Mutating an antibody Fv against a Flavobacteriales HTH arsR-type protein

The target is an HTH arsR-type domain-containing protein from unclassified Flavobacteriales, possibly a single domain of it: MQEKSIKIASLLKSVAHPIRIKVIRLIFENESLSVSQIHTLLNIDQPVVSLHLGILKKHGVINSKKEGKNSYYYIVNRSIIQIIEIISNDYHVN

The starting Fv, numbered sequentially along each chain, is: VH: QVQLVESGGGLIQPGGSLRLSCAVSGFTISSAFMTWVRQAPGKGLEWVSVITRGGIIGYADSVVGRFTISRDNSKNTLYLQMNSLRAEDTAVYYCASKSVSPRTGERKDYWGQGTLVTVSS VL: DIQMTQSPSTLSASVGDRVTITCRASQSINIHLAWYQQKPGKAPKLLIYDASNLQSGVPSRFSGSGSGTEFTLTISSLQPDDFATYYCQQSFLAFRYTFGQGTKVDIK

A model of the two together, with the target as the first chain:
Amino acid sequence: MQEKSIKIASLLKSVAHPIRIKVIRLIFENESLSVSQIHTLLNIDQPVVSLHLGILKKHGVINSKKEGKNSYYYIVNRSIIQIIEIISNDYHVN
Amino acid sequence: QVQLVESGGGLIQPGGSLRLSCAVSGFTISSAFMTWVRQAPGKGLEWVSVITRGGIIGYADSVVGRFTISRDNSKNTLYLQMNSLRAEDTAVYYCASKSVSPRTGERKDYWGQGTLVTVSS
Amino acid sequence: DIQMTQSPSTLSASVGDRVTITCRASQSINIHLAWYQQKPGKAPKLLIYDASNLQSGVPSRFSGSGSGTEFTLTISSLQPDDFATYYCQQSFLAFRYTFGQGTKVDIK
Repeated sequence: MQEKSIKIASLLKSVAHPIRIKVIRLIFENESLSVSQIHTLLNIDQPVVSLHLGILKKHGVINSKKEGKNSYYYIVNRSIIQIIEIISNDYHVN
Repeated sequence: QVQLVESGGGLIQPGGSLRLSCAVSGFTISSAFMTWVRQAPGKGLEWVSVITRGGIIGYADSVVGRFTISRDNSKNTLYLQMNSLRAEDTAVYYCASKSVSPRTGERKDYWGQGTLVTVSS
Repeated sequence: DIQMTQSPSTLSASVGDRVTITCRASQSINIHLAWYQQKPGKAPKLLIYDASNLQSGVPSRFSGSGSGTEFTLTISSLQPDDFATYYCQQSFLAFRYTFGQGTKVDIK
């Protein structure tokens, strides 16, 4: 039980950043994206994008698969999208 | 309520061009993946192209360089510009949408009736 | 591209039969597989998404299973309305979707 709470807290910390929330939403909106696509869509330098993708991947929020010359990132923890959506609706519906 | 209506099909000679339109009502096309899927007479389904909510575009190898998908959000209309048409492009072309609720994960699909494109000399 | 191979290409079955259709991907697509039903002269209809999720309004006799490279559509008790052609479709990577070649289910 305590180990489960530690894992949940770690997961939540991994998404607690404005860039990471934007990246998660953007990947969800497009199913999968490469670093260069995220760079273009968010106007954020590729090294910064790669850093945040690394954090999300390390914590099991996203994964990647190489296709051709690019690695494409996709959502694996769908609960995170649902959490973000619920919180976003609360801010808009007040 | 939701309606996808394709138009612009017809008979064209090889090497010619056609522009297909898909007029959408009942939802905003920028809220969904919009796709073109074709089916040659008596054959199976073949994916042609997609434009995502974020404007990322994909093409099948058989059409890349010749076909261009686009959308006009102000007219709520999806387009397929088809250039350098070949006999093997003869098919019914379907407009289709896919959306997934971020809150529930529920998927919604909508399809048009299709429009026939015949490429023959 | 990811090749999708369905089997069988055709099958004959009677009302009440259990029907199984398989779809094999040339490389892993995780769970990103959909099943469609198509009747002559009509657009395809989504039955199953994400390998096993039943679309709203689709009868519970339809079910899907599998992950990775092997997927199955099952009709537990075939009904007259189920005679149609069935397609699998993958939507996993880089916006390059592919359909299987189709499986026609005919009345025996």

All structures and effects described here are computed, not measured, and real binding may differ.

The first mutant, light Y97V, is predicted to bind worse than the starting design. Tyr97, in CDR-L3, hydrogen bonds to Glu31 in a target loop, whereas valine is short, has no hydroxyl and finds no steady partner. Contacts shift elsewhere too, with heavy Val100 leaving target Phe28, so the tyrosine may help seat the whole Fv.

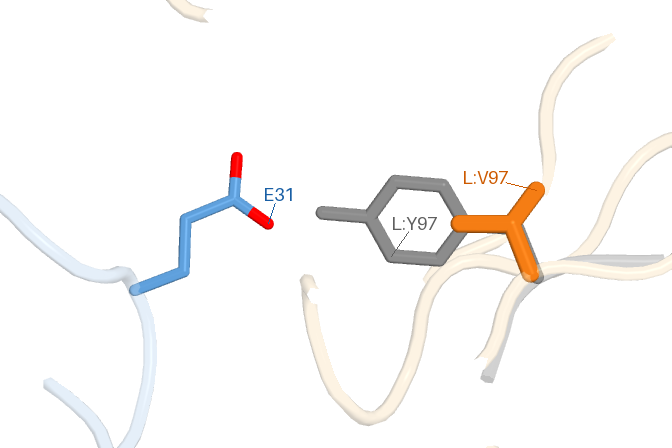
Light Y97V beside target Glu31, with the old side chain gray, the new one orange and the target blue. Here and below, any dashes link polar atoms that lie close in one sampled model; a bond that most other predictions lack is treated as absent in the text.

Heavy S101M + light D50W + light Y97N is also a poorer predicted binder. Met101 only grazes target Phe28, as the serine did. In CDR-L2, Trp50 packs against target Phe28 and Arg78 but gives up the aspartate's salt bridge to that arginine. Asn97, although polar, fails to reach target Glu31, and heavy Thr52 loses target Asn30. Any of these losses could contribute.

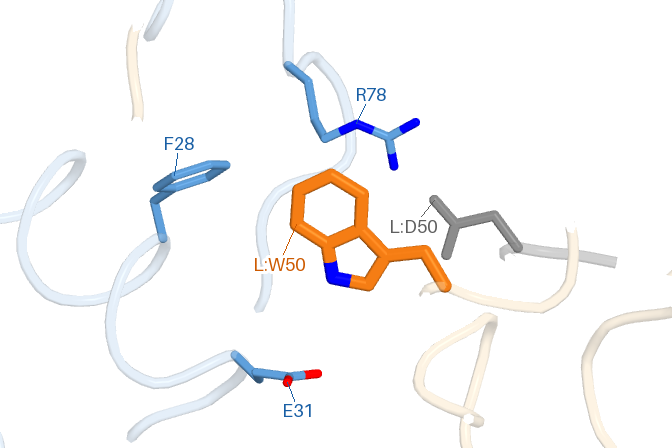
Light D50W with target Phe28, Glu31 and Arg78.

With heavy T52L + G54R, predicted binding is far weaker. Both original CDR-H2 residues hydrogen bond to target Asn30, Thr52 through its side chain and Gly54 through its backbone. The mutant has no reliable modelled placement, so I can only infer that removing the hydroxyl, adding bulk, or both disrupts this fit.

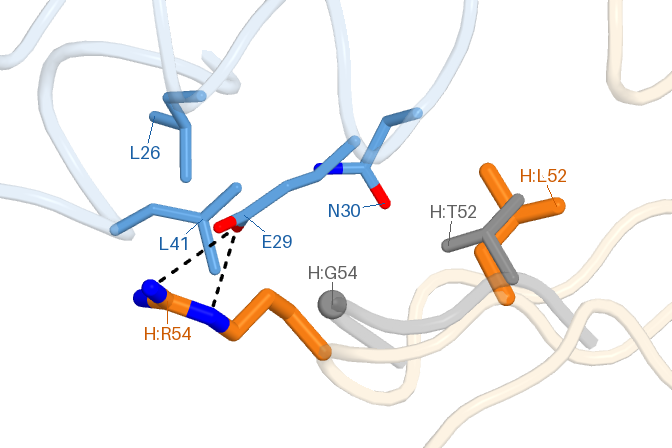
Heavy T52L and G54R with target Leu26, Glu29, Asn30 and Leu41.

Light S28A is predicted to be neutral and is not kept. The backbone of Ser28, in CDR-L1, hydrogen bonds to Lys65 on a target strand, while alanine only brushes that lysine. The bond seems to be worth little.

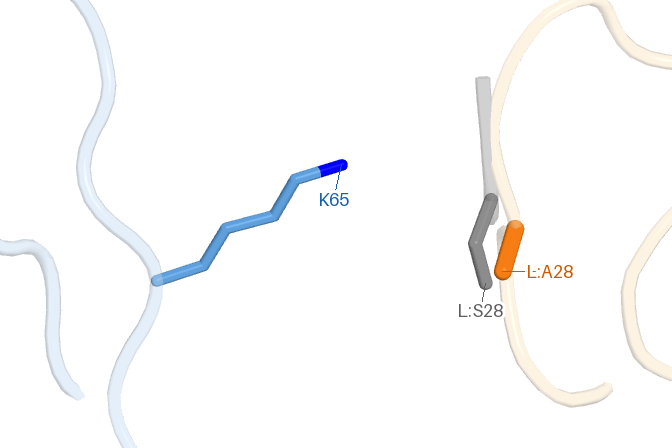
Light S28A beside target Lys65.

Heavy F33I is predicted to be beneficial and becomes the best design so far. The CDR-H1 phenylalanine lies across target Glu29, Asn30 and Glu31, and isoleucine retains only the Glu31 contact. The contacts do not explain the gain, though a compact aliphatic group may sit more easily against this polar stretch than a broad ring.

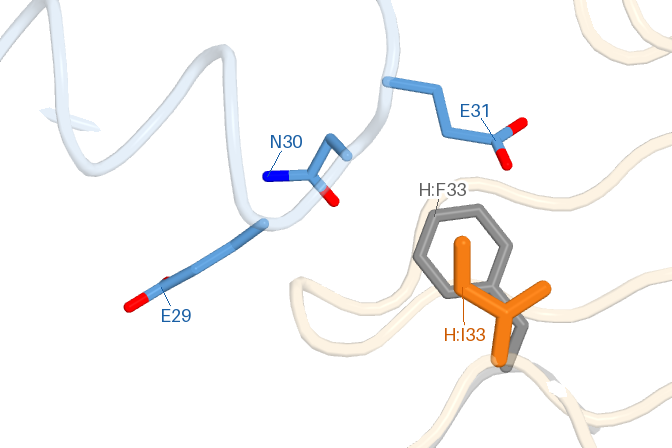
Heavy F33I with target Glu29, Asn30 and Glu31.

Heavy V100R, made on that new background, is predicted to be strongly deleterious. Val100, in CDR-H3, packs against target Phe28, and with arginine the complex cannot be modelled with any confidence. A long, charged side chain probably suits this hydrophobic spot badly, particularly with target Arg78 nearby.

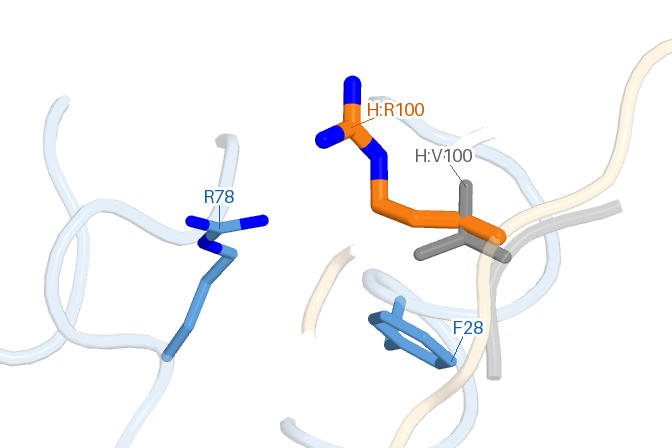
Heavy V100R with target Phe28 and Arg78.

Heavy R53V + light N30E + light L93S is a better predicted binder, and all three mutations are carried forward. Val53 still packs on target Glu29, without the arginine's salt bridge. Light Glu30 packs against and hydrogen bonds to target Tyr74, which the asparagine hardly reached. Ser93 trades the leucine's packing on target Lys65 for a hydrogen bond to target Glu67, although this fades in later models.

Around them, the backbones of light Phe92 and Ala94 now bond to target Lys65 and Glu67, respectively, while light Gln27 and Ser28 release Lys65. CDR-L3 appears better seated on the target's strands, but no single mutation can claim the credit.

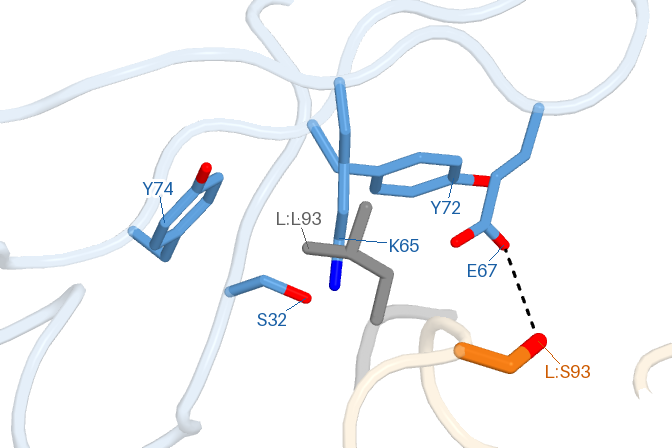
Light L93S with target Ser32, Lys65, Glu67, Tyr72 and Tyr74.

Heavy G54S + heavy V100I + light D50S leaves predicted binding about the same and is set aside. Ser54 keeps the backbone bond to target Asn30, adds a side-chain bond to it and touches target Leu41. Ile100 packs on target Phe28 as valine did, while Ser50 loses the salt bridge to target Arg78. A gain and a loss may cancel, or neither may matter much.

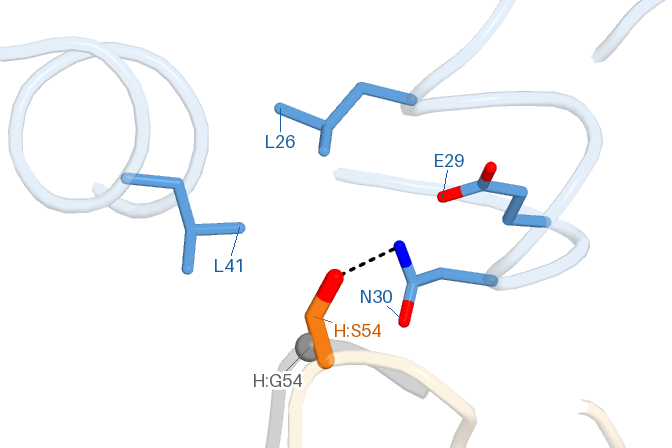
Heavy G54S with target Leu26, Glu29, Asn30 and Leu41.

Heavy G54S + R103L is predicted to bind better and is now the best design so far. Ser54 makes the same added contacts with target Asn30 and Leu41. In CDR-H3, Leu103 preserves the arginine's backbone hydrogen bond to target Gln82 and also packs against Glu85 and Ile86 on that helix. Leucine is a natural partner for an exposed isoleucine, but the serine may share in the gain.

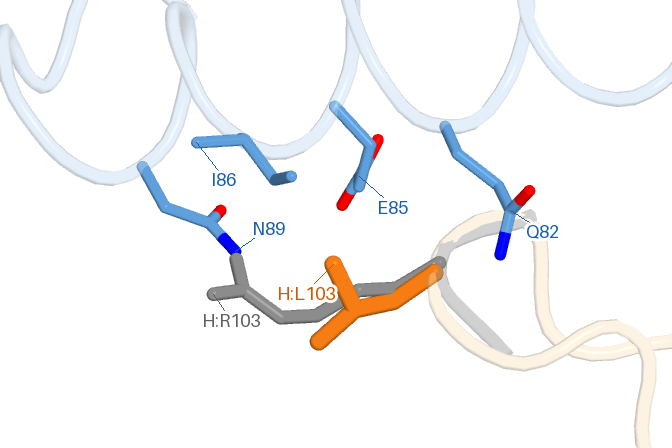
Heavy R103L with target Gln82, Glu85, Ile86 and Asn89.

Heavy L103R + light F92R is a much poorer predicted binder. Restoring Arg103 keeps the bond to target Gln82 but removes the packing on Glu85 and Ile86. Arg92 retains the phenylalanine's contacts with target Lys65 and Tyr74 and even hydrogen bonds to the tyrosine, yet it puts a positive charge beside the lysine. Repulsion probably compounds the lost packing.

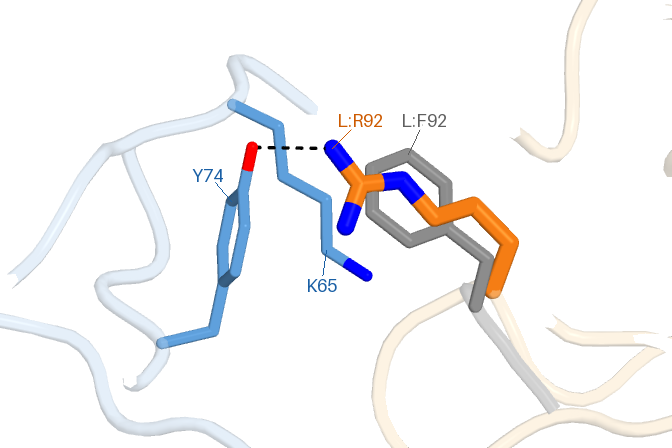
Light F92R with target Lys65 and Tyr74.

Predicted binding is also far weaker for heavy S54F + P102E. Phe54 spreads over target Leu26, Glu29, Asn30 and Leu41, at the cost of the serine's side-chain hydrogen bond. Pro102 rests on target Phe28 and Glu85. Its replacement keeps that packing and forms a salt bridge with target Arg25, but sits close to the acidic Glu29 and Glu85. Like charges, the missing hydroxyl or both could outweigh the new contacts.

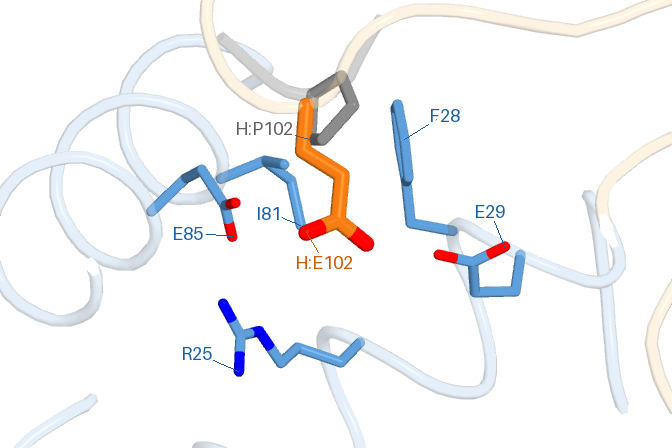
Heavy P102E with target Arg25, Phe28, Glu29, Ile81 and Glu85.

Heavy S54V + light S93Y is predicted to be deleterious. Val54 packs on target Asn30 and Leu41 and keeps the backbone bond, but cannot make the serine's side-chain bond. Tyr93 packs against target Glu67, which Ser93 only skims, and light Phe95 loses target Gln37. The extra packing apparently does not cover the losses.

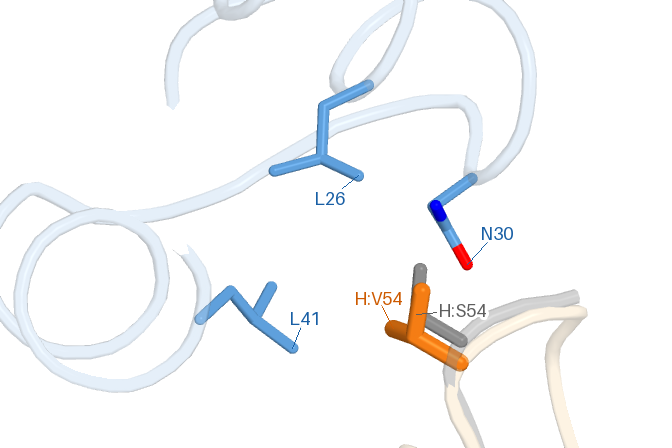
Heavy S54V with target Leu26, Asn30 and Leu41.

Heavy S54N + light F95N is neutral in the prediction and is not adopted. Like serine, Asn54 bonds to target Asn30 through both backbone and side chain, and touches target Leu41. Asn95 gives up most of the phenylalanine's packing on target Gln37 and Tyr72. This suggests that a small polar residue suits heavy position 54, and that the ring at light 95 is dispensable in this setting.

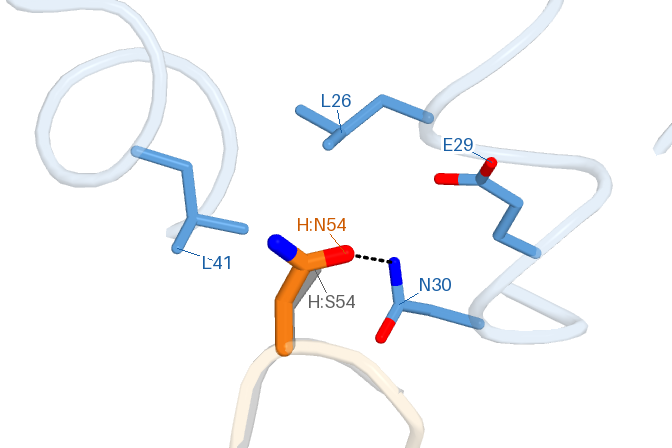
Heavy S54N with target Leu26, Glu29, Asn30 and Leu41.

Heavy V53K + S101L is predicted to bind about as well as the best design so far, which stays in place. Lys53 packs on target Glu29 as valine does, forming no salt bridge despite its charge. Leu101 makes no lasting contact, but the serine was only at the edge of target Phe28, so little changes.

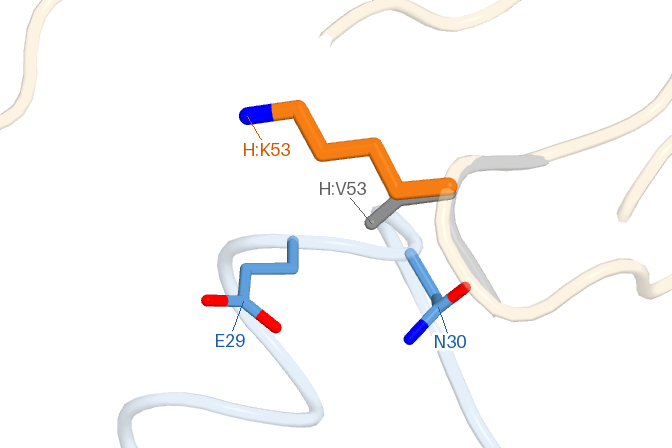
Heavy V53K with target Glu29 and Asn30.

For heavy V53T + heavy S54R + light E30R, predicted binding is weaker. Thr53 slips almost clear of target Glu29. Arg54 forms a salt bridge with that glutamate and reaches target Leu26, but loses the side-chain bond to target Asn30. Light Arg30 still packs on target Tyr74, without the glutamate's hydrogen bond. The new salt bridge seems not to repay these losses.

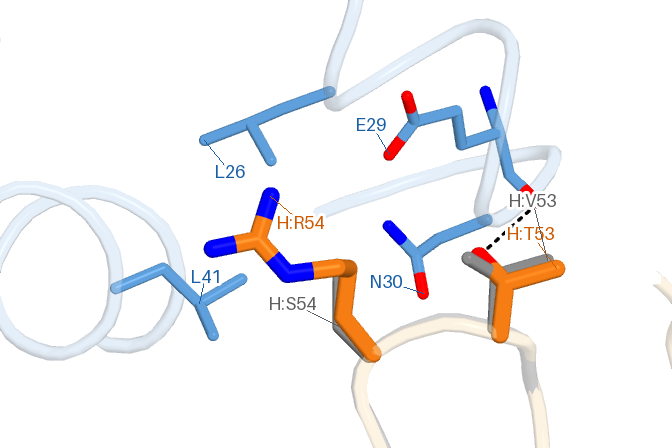
Heavy V53T and S54R with target Leu26, Glu29, Asn30 and Leu41.

Heavy P102Y is predicted to be neutral, so proline stays. Tyrosine keeps the packing on target Phe28 and Glu85, extends it to Ile81 and Glu29, and hydrogen bonds to Glu29, all without benefit. Since there is room for a large residue, any harm from the earlier glutamate here more likely comes from charge than from size.

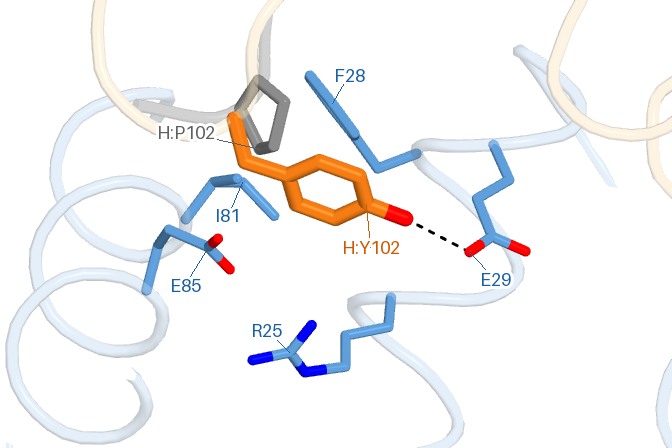
Heavy P102Y with target Arg25, Phe28, Glu29, Ile81 and Glu85.

Heavy V53D + heavy S101V + light S93N is predicted to bind much worse. The Fv shifts on the target, and none of the new residues holds a steady contact. The two serines had only glancing contacts to lose, whereas Val53 lay against target Glu29. An aspartate repelled by that glutamate is my main suspect, though it is not tested alone.

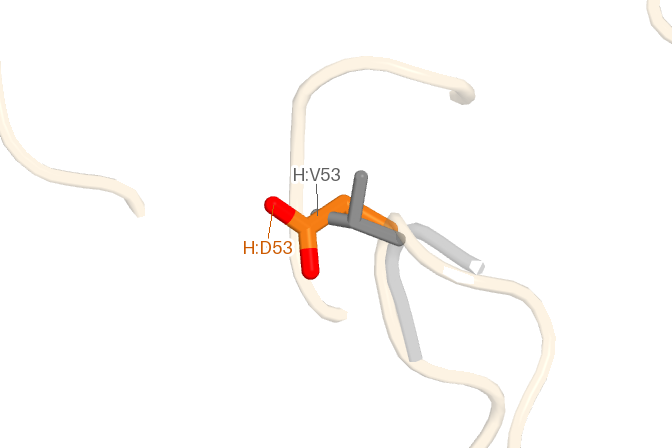
Heavy V53D, with the old binder laid onto the new pose and no target residue close enough to draw.

Heavy I33G + light S93H is predicted to be strongly deleterious. His93 hydrogen bonds to target Ser32 and Glu67 and packs on Tyr72, well beyond what serine does. Gly33, however, has no side chain to lay against target Glu31, and light Tyr97 loses its bond to that same residue. Loosening the hold on Glu31 is a plausible cause, although the histidine may contribute.

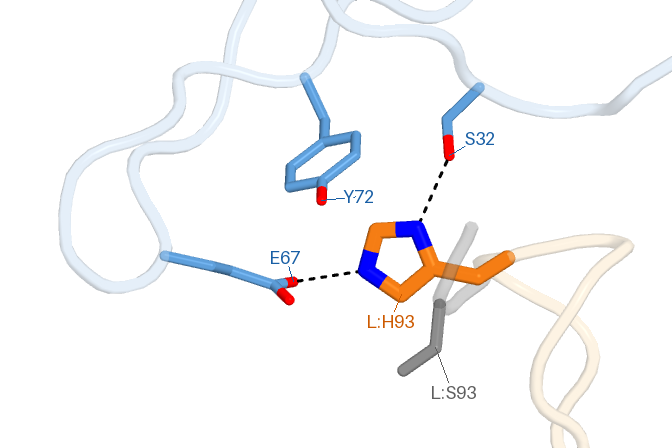
Light S93H with target Ser32, Glu67 and Tyr72.

The best design overall carries heavy F33I + R53V + G54S + R103L and light N30E + L93S. It is predicted to bind far better than the starting Fv, with a confidently modelled interface, and its sequence is: VH: QVQLVESGGGLIQPGGSLRLSCAVSGFTISSAIMTWVRQAPGKGLEWVSVITVSGIIGYADSVVGRFTISRDNSKNTLYLQMNSLRAEDTAVYYCASKSVSPLTGERKDYWGQGTLVTVSS VL: DIQMTQSPSTLSASVGDRVTITCRASQSIEIHLAWYQQKPGKAPKLLIYDASNLQSGVPSRFSGSGSGTEFTLTISSLQPDDFATYYCQQSFSAFRYTFGQGTKVDIK

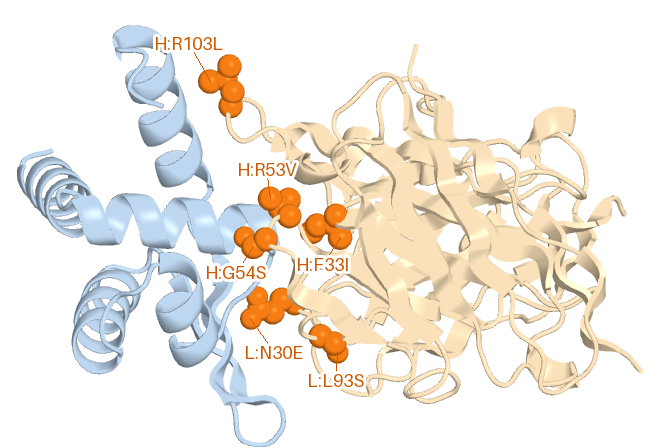
The whole final complex, with the target pale blue, the binder pale orange and the side chains that differ from the start as orange spheres.

The predictions favor a binder that closely surrounds target Glu29, Asn30 and Glu31. Glu31 takes a hydrogen bond from light Tyr97, a salt bridge from heavy Lys98 and packing from heavy position 33, where isoleucine does better than phenylalanine. Asn30 is best served by small polar side chains, threonine at heavy 52 and serine or asparagine at heavy 54. Against Glu29, heavy 53 accommodates valine or lysine and seems not to need a salt bridge.

On either side, the favored designs put uncharged CDR-H3 residues on the target's helices: valine or isoleucine at heavy 100 and proline or tyrosine at 102 against Phe28, and leucine at 103 against Glu85 and Ile86. The light chain meets the target's strands through the CDR-L3 backbone at Lys65 and Glu67, with light Phe92 and Glu30 against Tyr74. Light Ser28 and Phe95, heavy Ser101 and perhaps the salt bridge from light Asp50 appear less important.

The clearest things to avoid are arginine at heavy 100 and loss of the tyrosine at light 97. Combined mutants also argue, less directly, against acids at heavy 53 or 102, a positive charge at light 92, glycine at heavy 33, and bulky or purely hydrophobic side chains at heavy 52 and 54. Extra contacts alone do not make a better predicted binder here, especially when they cost a hydrogen bond to target Asn30 or Glu31 or bring like charges together.